Mutating a Minibinder Against an SMI1/KNR4 Family Protein

The starting design was a helical minibinder of 66 residues, set against an SMI1/KNR4 family protein from Gammaproteobacteria.

Target sequence: MTITWNHYLWDEDHHVDPASIRYLEDELDIIFPQDYLDAVVSNDGKTPSPSVLSINGRTTGIDVLFLIEGGEPEESSTIRSNLEYIEDDVPEKIIPIMGTGGASVIAFDYRLSNRNPKVVFVNADKEGEDAITEISANFTDFLSLLKSAQHSYI

Starting binder sequence: RKLLKELIKLMDEFDEKYPASKSLKVFKAISIFRANAIDLKKKIKKGEPLDENIVDDAKKIMAEVN

Computed backbone of the complex, before any changes:
């Protein structure tokens, strides 16, 4: 199933300035993978459809692709704000990239390399390595796991 | 500390109820919860006074989405 990127809370289309991406990569000492860049340059701040992830018997909804750049009112949906949110609870080099409908986030795991990260789930109710669950080898494979939930309310 | 854990629990319960969140109401609620969780954690880290109503406010917002 192909991912459709829909407007989240903001009804504006924009393209991320490449300089902002490089600045963030330098600040974090990482290289974003191309499949993520292909999506985020046009679609940061948007929501995917389908959006439901099942992990460890738990269902979670992906709500937003975190913004590369942002100010008020978008500040809480930026990579930087969500990195600050998790940084004391997880190992270094866990970089949040998507929000869920709950307190947990989706992140790139750069612990083994500054490039080609795995996609992980960061459980807000846990700390350290226990908070981190591997989801997929890359962003493309992660998106392929998202489903529609006809029974989401149950 | 305890306030943050209670907010996290409420947020996760909300997520299980609305995992296919496609309405503006649900997205707005999630965004408010995220902003509040980030702010609460910052205040805990800085030792600043906490908004003791934050959990009750979250419960109110959740009820309005229903």
């Amino acid at each position: 199933m192909t991912i459709t990127w829909n407007h989240y809370l903001w009804d504006e289309d924009h393209h991320v300035d490449p300089a902002s991406i490089r600045y963030l990569e330098d600040e974090l000492d990482i290289i974003f993978p191309q499949d993520y860049l292909d999506a985020v340059v046009s679609n940061d701040g948007k929501t995917p459809s389908p959006s439901v992830l099942s992990i460890n018997g738990r269902t979670t909804g992906i709500d937003v692709l975190f913004l590369i750049e942002g100010g008020e009112p978008e500040e809480s949906s930026t990579i930087r704000s969500n990195l600050e949110y998790i940084e004391d609870d997880v190992p270094e080099k866990i970089i949040p990239i998507m929000g869920t409908g709950g307190a947990s986030v989706i992140a790139f795991d750069y612990r083994l390399s500054n490039r080609n990260p795995k996609v992980v789930f960061v459980n807000a109710d846990k700390e350290g390595e226990d908070a981190i669950t591997e989801i997929s080898a890359n962003f493309t494979d992660f998106l392929s796991l998202l489903k529609s939930a006809q029974h989401s309310y149950i | 500390r305890k306030l943050l854990k209670e907010l996290i629990k409420l947020m996760d319960e909300f997520d299980e109820k609305y995992p296919a969140s496609k309405s503006l109401k649900v997205f707005k609620a999630i965004s408010i919860f995220r902003a509040n969780a980030i702010d609460l954690k910052k205040k805990i880290k800085k030792g600043e006074p906490l908004d003791e109503n934050i959990v009750d406010d979250a419960k109110k917002i959740m009820a309005e989405v229903n």

Nothing was measured in the laboratory: all structures and effects on binding are computed predictions.

The binder's first helix lay along the target's Gly101–Ala103 loop and reached Arg58 and Thr60. Its second helix ran from target Tyr8 and Leu9, past Asp63, to Tyr85 and the acidic residues around it. Each candidate was built from the working design, the best so far, and compared with it. All mutations were in the binder.

1. Arg34→His replaced a second-helix residue that formed a salt bridge with target Asp63, hydrogen-bonded to Tyr8 and the Thr100 backbone, and touched Phe66 and Ser76. Predicted binding was essentially unchanged, and the mutation was not kept. Histidine only grazed target Gly102, so arginine's network apparently mattered less than its extent suggested.

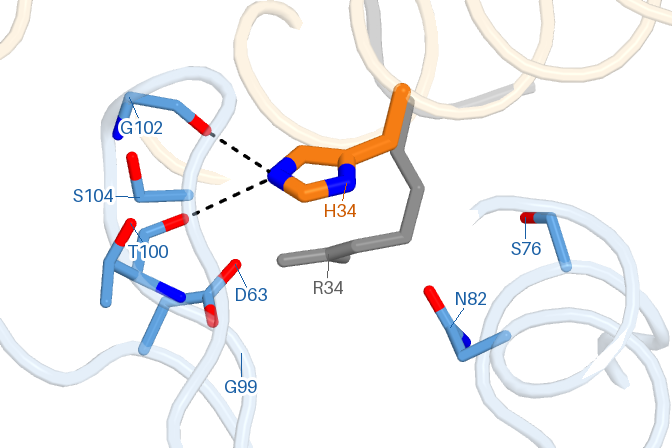
Arg34→His near target Asp63, Thr100 and Gly102, with the old side chain gray, the new one orange and target residues blue. Throughout, dashed lines are the polar contacts of just the one model drawn; a bond that most other predictions lack is treated as absent in the text.

2. Ile8→Asn, Glu16→Val and Ile38→Met came together. Ile8 had rested on target Ala103 and Ala124, Glu16 had brushed Arg58 and Thr59, and Ile38 had met Ser76, Ser81 and Tyr85. Predicted affinity fell, and the candidate was dropped. Asn8 added a hydrogen bond to target Tyr85 and Met38 reached Asn82, but binder Lys42 and Lys45 each lost a salt bridge. Those losses, or reduced hydrophobicity at position 8, may have outweighed the gains.

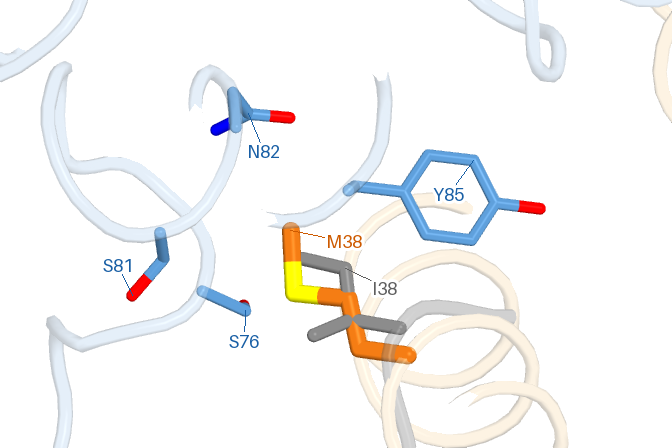
Ile38→Met with target Ser76, Ser81, Asn82 and Tyr85.

3. Lys28→Arg, Arg34→Thr and Lys42→Arg altered three second-helix residues: one skimming target Leu9, one bridging to Asp63 and one paired with Glu84. The candidate scored level with the working design, which stayed. Arg42 bridged to both target Glu75 and Glu84, while Thr34 made only faint contact. Again, a smaller residue at 34 seemed tolerable.

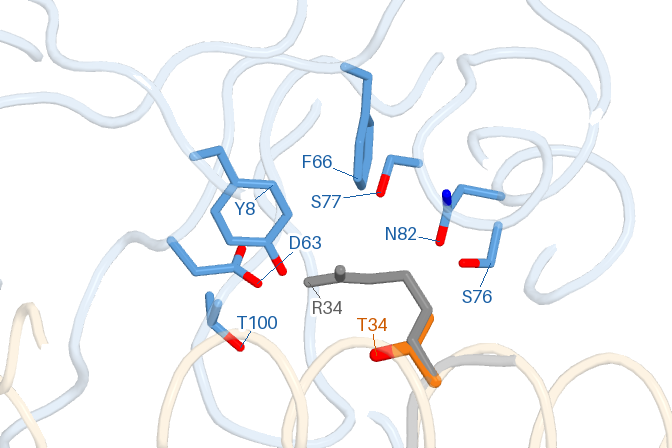
Arg34→Thr with target Tyr8, Asp63, Phe66 and Ser76.

4. The next candidate carried Phe14→Asn, Tyr18→Glu and Lys45→Gln. The first-helix aromatics had made almost no target contact, whereas Lys45 had paired with target Glu87 and Asp88. It was inferior by the score and was discarded. Gln45 retained only a hydrogen bond to Asp88. Weaker charge pairing could be responsible, as could the loss of aromatics that may have supported the binder's fold.

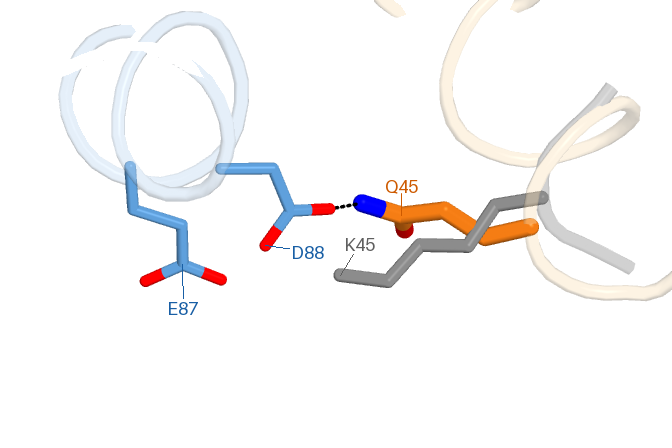
Lys45→Gln beside target Glu87 and Asp88.

5. Pro19→Val, Ile30→Val, Arg34→Trp and Ile38→His changed a loop contact with target Thr59 and three second-helix contacts spanning Gly101, Asp63 and Tyr85. The set was computed to be strongly unfavorable and was rejected. The binder could not be placed reliably, so new contacts could not be assigned. Crowding by tryptophan is one possibility among several.

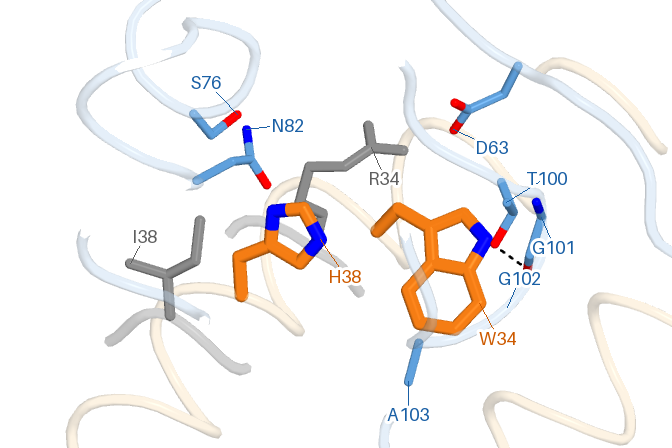
Arg34→Trp and Ile38→His with target Asp63, Ser76, Asn82 and Thr100.

6. Leu24→His changed a second-helix residue lying lightly against target Tyr8 and Leu9. Predicted affinity held steady, so leucine remained. Histidine sat more firmly against Leu9, and binder Lys22 gained a hydrogen bond to target Ser51, evidently to little effect.

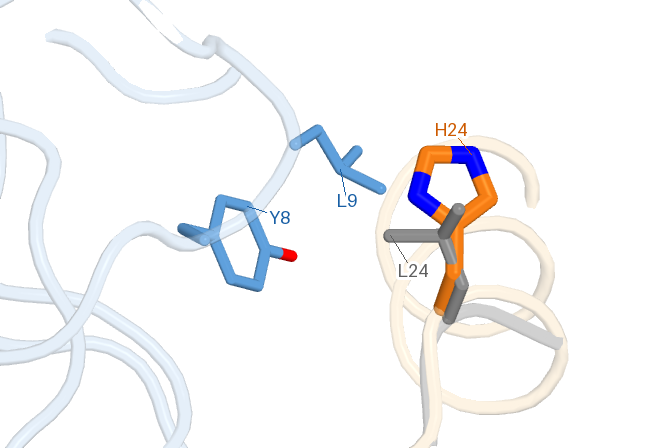
Leu24→His beside target Tyr8 and Leu9.

7. Asp15→Gln was combined with Lys41→Glu and Lys42→Gln. Asp15 had hydrogen-bonded to target Thr60 and the Gly61 backbone, and the lysines had paired with Asp89 and Glu84, respectively. Predicted binding was reduced, and none was retained. Gln15 lost the Thr60 hydrogen bond, Gln42 traded its salt bridge for a hydrogen bond, and Glu41 put negative charge beside target Asp88 and Asp89. Repulsion was a likely contributor, though it was not isolated.

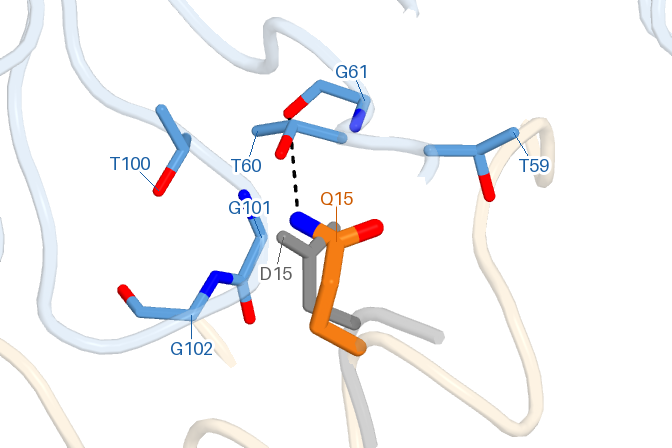
Asp15→Gln with target Thr60, Gly61, Gly101 and Gly102.

8. Asp12→Asn neutralized a first-helix residue that formed a salt bridge with target Arg58 and a hydrogen bond with the Ala103 backbone. The mutation was computed to be neutral and was set aside. Asparagine kept the backbone bond and exchanged Arg58 for a hydrogen bond to target Asp125, apparently an even trade.

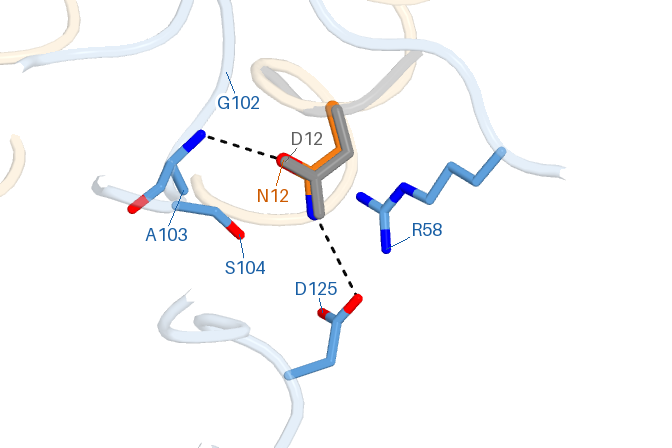
Asp12→Asn with target Arg58, Ala103 and Asp125.

9. In Tyr18→Gln, Arg34→Glu and Ala37→Met, the original residues had, respectively, stayed clear of the target, bridged to its Asp63 and nestled against its Tyr85. This candidate scored far below the working design and went no further. No dependable binding arrangement emerged. Glutamate might have been repelled by Asp63, or methionine might have been too large for alanine's space.

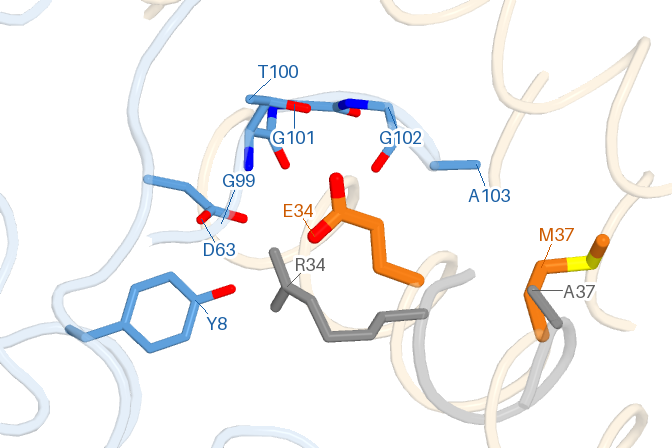
Arg34→Glu and Ala37→Met with target Tyr8, Asp63 and Thr100.

10. Glu16→Ser and Lys17→Met, at first-helix positions with little or no target contact, accompanied Lys41→Trp. Lys41 had lain along target Tyr85, hydrogen-bonded to its backbone and paired with Asp89. Predicted affinity fell sharply, and the working design stood. Trp41 touched only target Asp88, while Ser16 and Met17 made no lasting contact. Losing lysine's combination of a nonpolar stem and a charged tip was the likeliest cause.

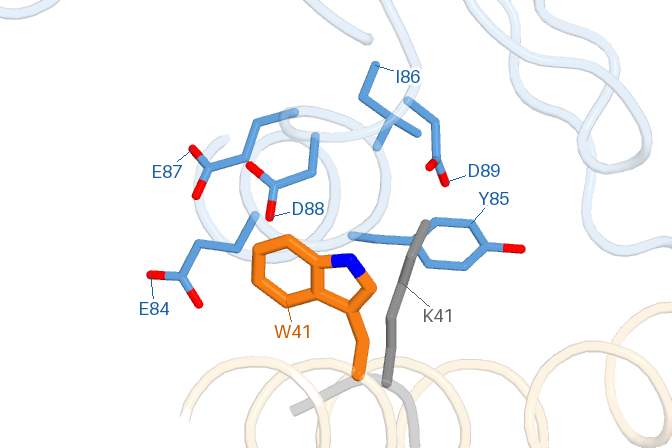
Lys41→Trp with target Tyr85, Asp88 and Asp89.

11. Ile8→Tyr, Asp12→Asn, Ser31→Phe and Lys42→Ile spanned both interface helices. Ile8 had touched target Ala103 and Ala124, Asp12 and Lys42 had paired with Arg58 and Glu84, and Ser31 had hardly reached Tyr8, Leu9 and Ser76. Predicted binding improved, and all four were carried forward. Binder Tyr8 added target Tyr85 to its contacts, Phe31 settled against Leu9, Trp10 and Pro73, Asn12 again bonded to Asp125, and Ile42 leaned on Glu84. Since Asn12 alone had been neutral, burial of nonpolar surface by the new rings was a plausible explanation, though neither was tested separately.

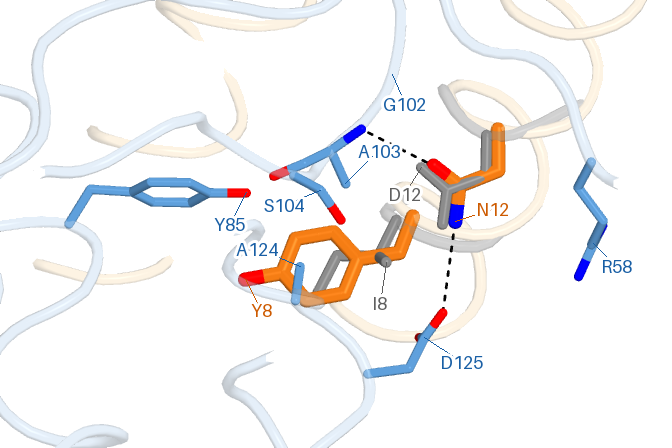
Ile8→Tyr and Asp12→Asn with target Arg58, Tyr85, Ala103, Ala124 and Asp125.

12. Pro19→Ala, Leu24→His and Ile54→Val followed. Pro19 by then touched target Val52, Leu24 still skimmed Tyr8 and Leu9, and Ile54, in the third helix, lay off the interface. Superior by the score, this candidate became the working design. Ala19 met target Thr60, His24 rested on Leu9, and binder Asp15 gained a hydrogen bond to the target's Gly102 backbone. Removing proline may have let the loop settle, but the credit could not be assigned to one mutation.

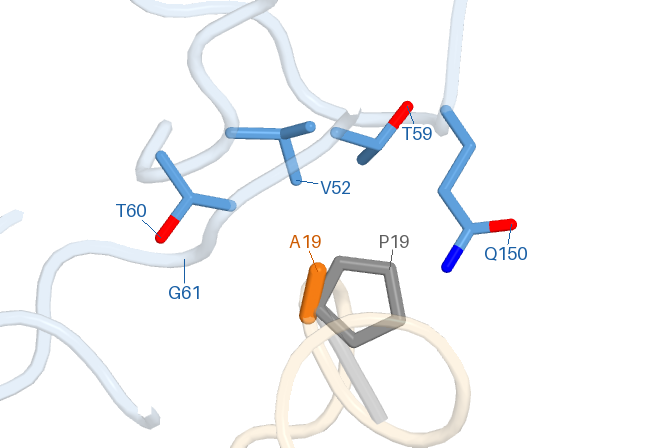
Pro19→Ala with target Val52, Thr59 and Thr60.

13. Lys22→Arg changed a loop residue that touched target Ser49 and hydrogen-bonded to Ser51. Predicted binding stayed about the same, and lysine was kept. Arginine bonded to target Thr47, Ser51 and the Ile62 backbone. The added bonds may merely have replaced bonds to water.

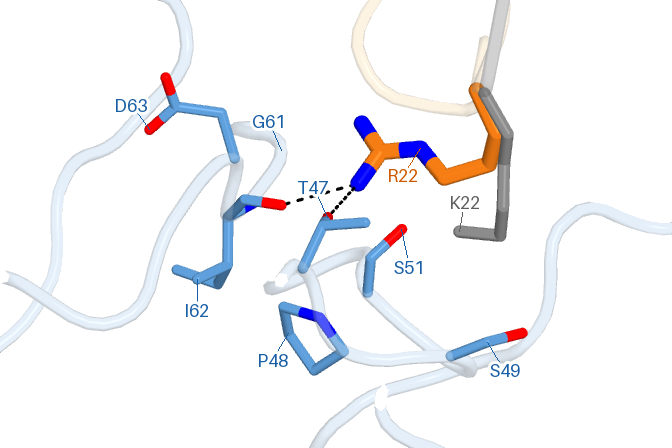
Lys22→Arg with target Thr47, Ser49, Ser51 and Ile62.

14. Ser21→Asp put a charge on a loop position without steady target contact. The candidate scored on a par with the working design and was not adopted. Aspartate also stayed clear of the target, which probably explains the indifference.

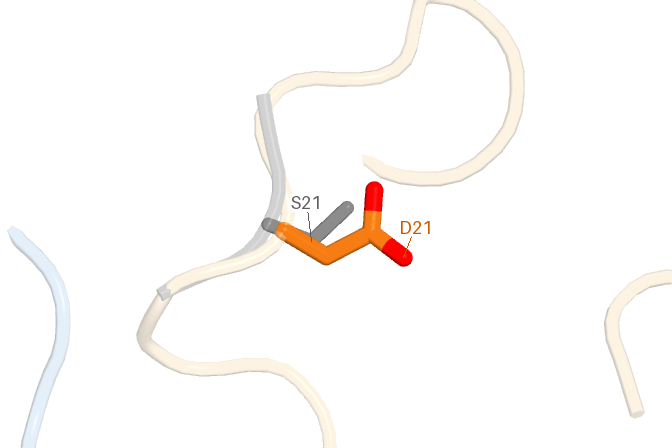
Ser21→Asp, with no target residue near enough to be drawn.

15. Arg1→Ser replaced the N-terminal residue, which had formed a salt bridge with target Glu127. Predicted affinity rose markedly, and the mutation entered the working design. Serine made no persistent target contact, so the contacts do not explain the gain.

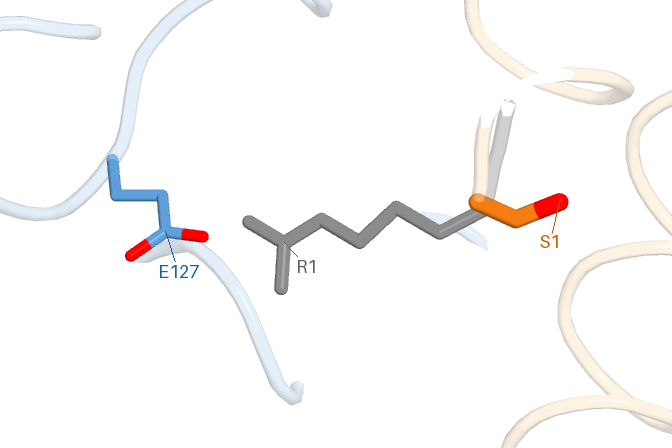
Arg1→Ser near target Glu127.

16. Asp15→Asn, Glu16→Leu, Phe27→Ile and Ile38→Ala were tried together. Asp15 had bonded to target Thr60, Gly61 and Gly102, and Glu16 had brushed Arg58 and Thr59. Phe27 had covered target Tyr8, Leu9, Thr47 and Asp63, and Ile38 had met Ser76, Ser81 and Tyr85. The combination was computed to be unfavorable and was left behind. Leu16 reached target Tyr153, but Asn15 kept only the Gly61 hydrogen bond, Ile27 lost Thr47 and Asp63, and Ala38 scarcely reached Tyr85. Sparser bonding and packing probably both contributed.

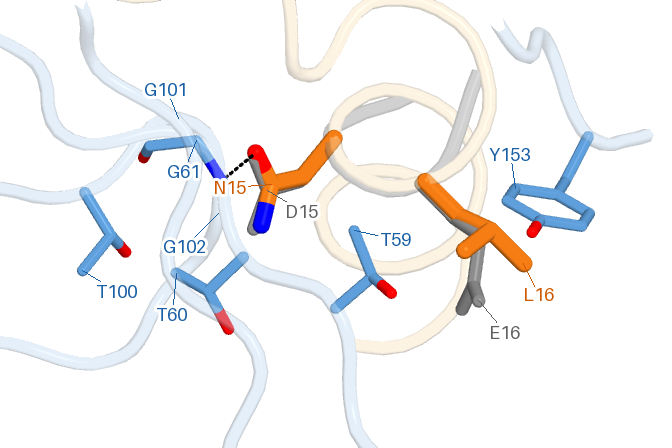
Asp15→Asn and Glu16→Leu with target Thr60, Gly61, Gly102 and Tyr153.

17. Lys28→Arg, Phe31→Trp, Arg34→Met and Lys45→Arg all lay on the second helix. Lys28 had grazed target Leu9, Phe31 had touched Leu9 and Trp10, Arg34 had bridged to Asp63, and Lys45 had paired with Glu87 and Asp88. Predicted binding was greatly reduced, and the candidate was rejected. The binder shifted on the target: Trp31 left Trp10 for Pro73 and Ser76, Met34 moved to Tyr85, and Arg45 lost Glu87. Because Arg34 had been replaced before without penalty, displacement by the new side chains seemed a likelier cause than the loss of arginine alone.

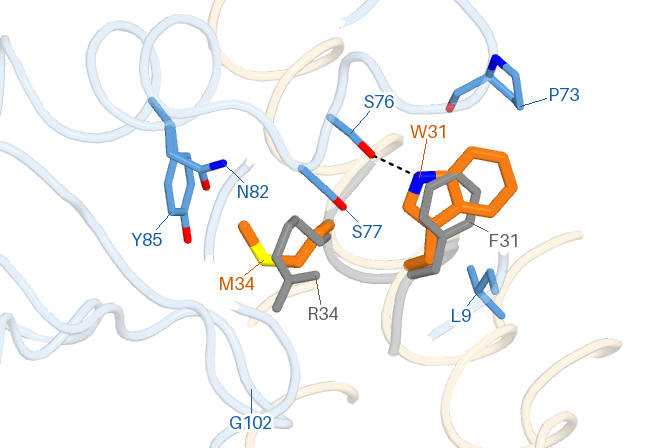
Arg34→Met and Phe31→Trp with target Leu9, Pro73, Ser76 and Tyr85.

The best design was candidate 15, which scored far above the start and had a confidently predicted interface. It carried Arg1→Ser, Ile8→Tyr, Asp12→Asn, Pro19→Ala, Leu24→His, Ser31→Phe, Lys42→Ile and Ile54→Val.

Final binder sequence: SKLLKELYKLMNEFDEKYAASKSHKVFKAIFIFRANAIDLKIKIKKGEPLDENVVDDAKKIMAEVN

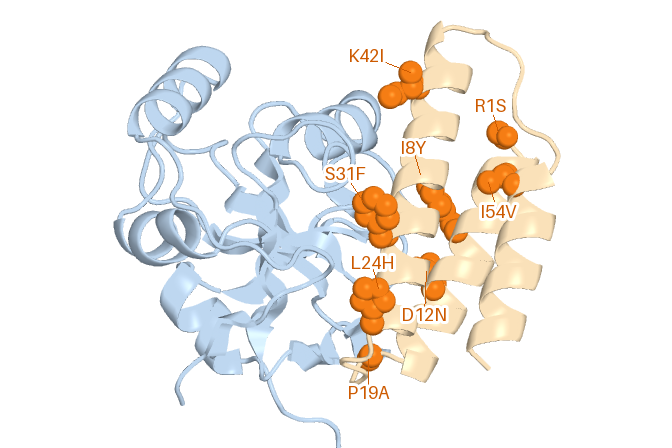
The final complex, with the target pale blue, the binder pale orange and side chains that differ from the start as orange spheres.

For this target, the predictions favor aromatic side chains at binder position 8, against target Tyr85, Ala103 and Ala124, and at 27 and 31, around target Leu9. They favor isoleucine at 38 and a small residue at 37 beside target Tyr85, aspartate at 15 to bond with target Thr60 and nearby backbone, and lysines at 41 and 45 facing the target's Glu87–Asp89 patch. These preferences, like that for alanine at 19, were inferred from grouped mutations. Only the preference for serine over arginine at 1 was isolated. Binder positions 12, 21, 22 and 24 tolerated the alternatives tried, and 42 did not need its charge.

The predictions argue against acidic residues facing target Asp63 or Asp89, tryptophan at binder position 41, and shrinking 27 and 38 together. Position 34 accepted arginine, histidine or threonine, whereas every candidate with tryptophan, glutamate or methionine there scored far lower, although always with other mutations present.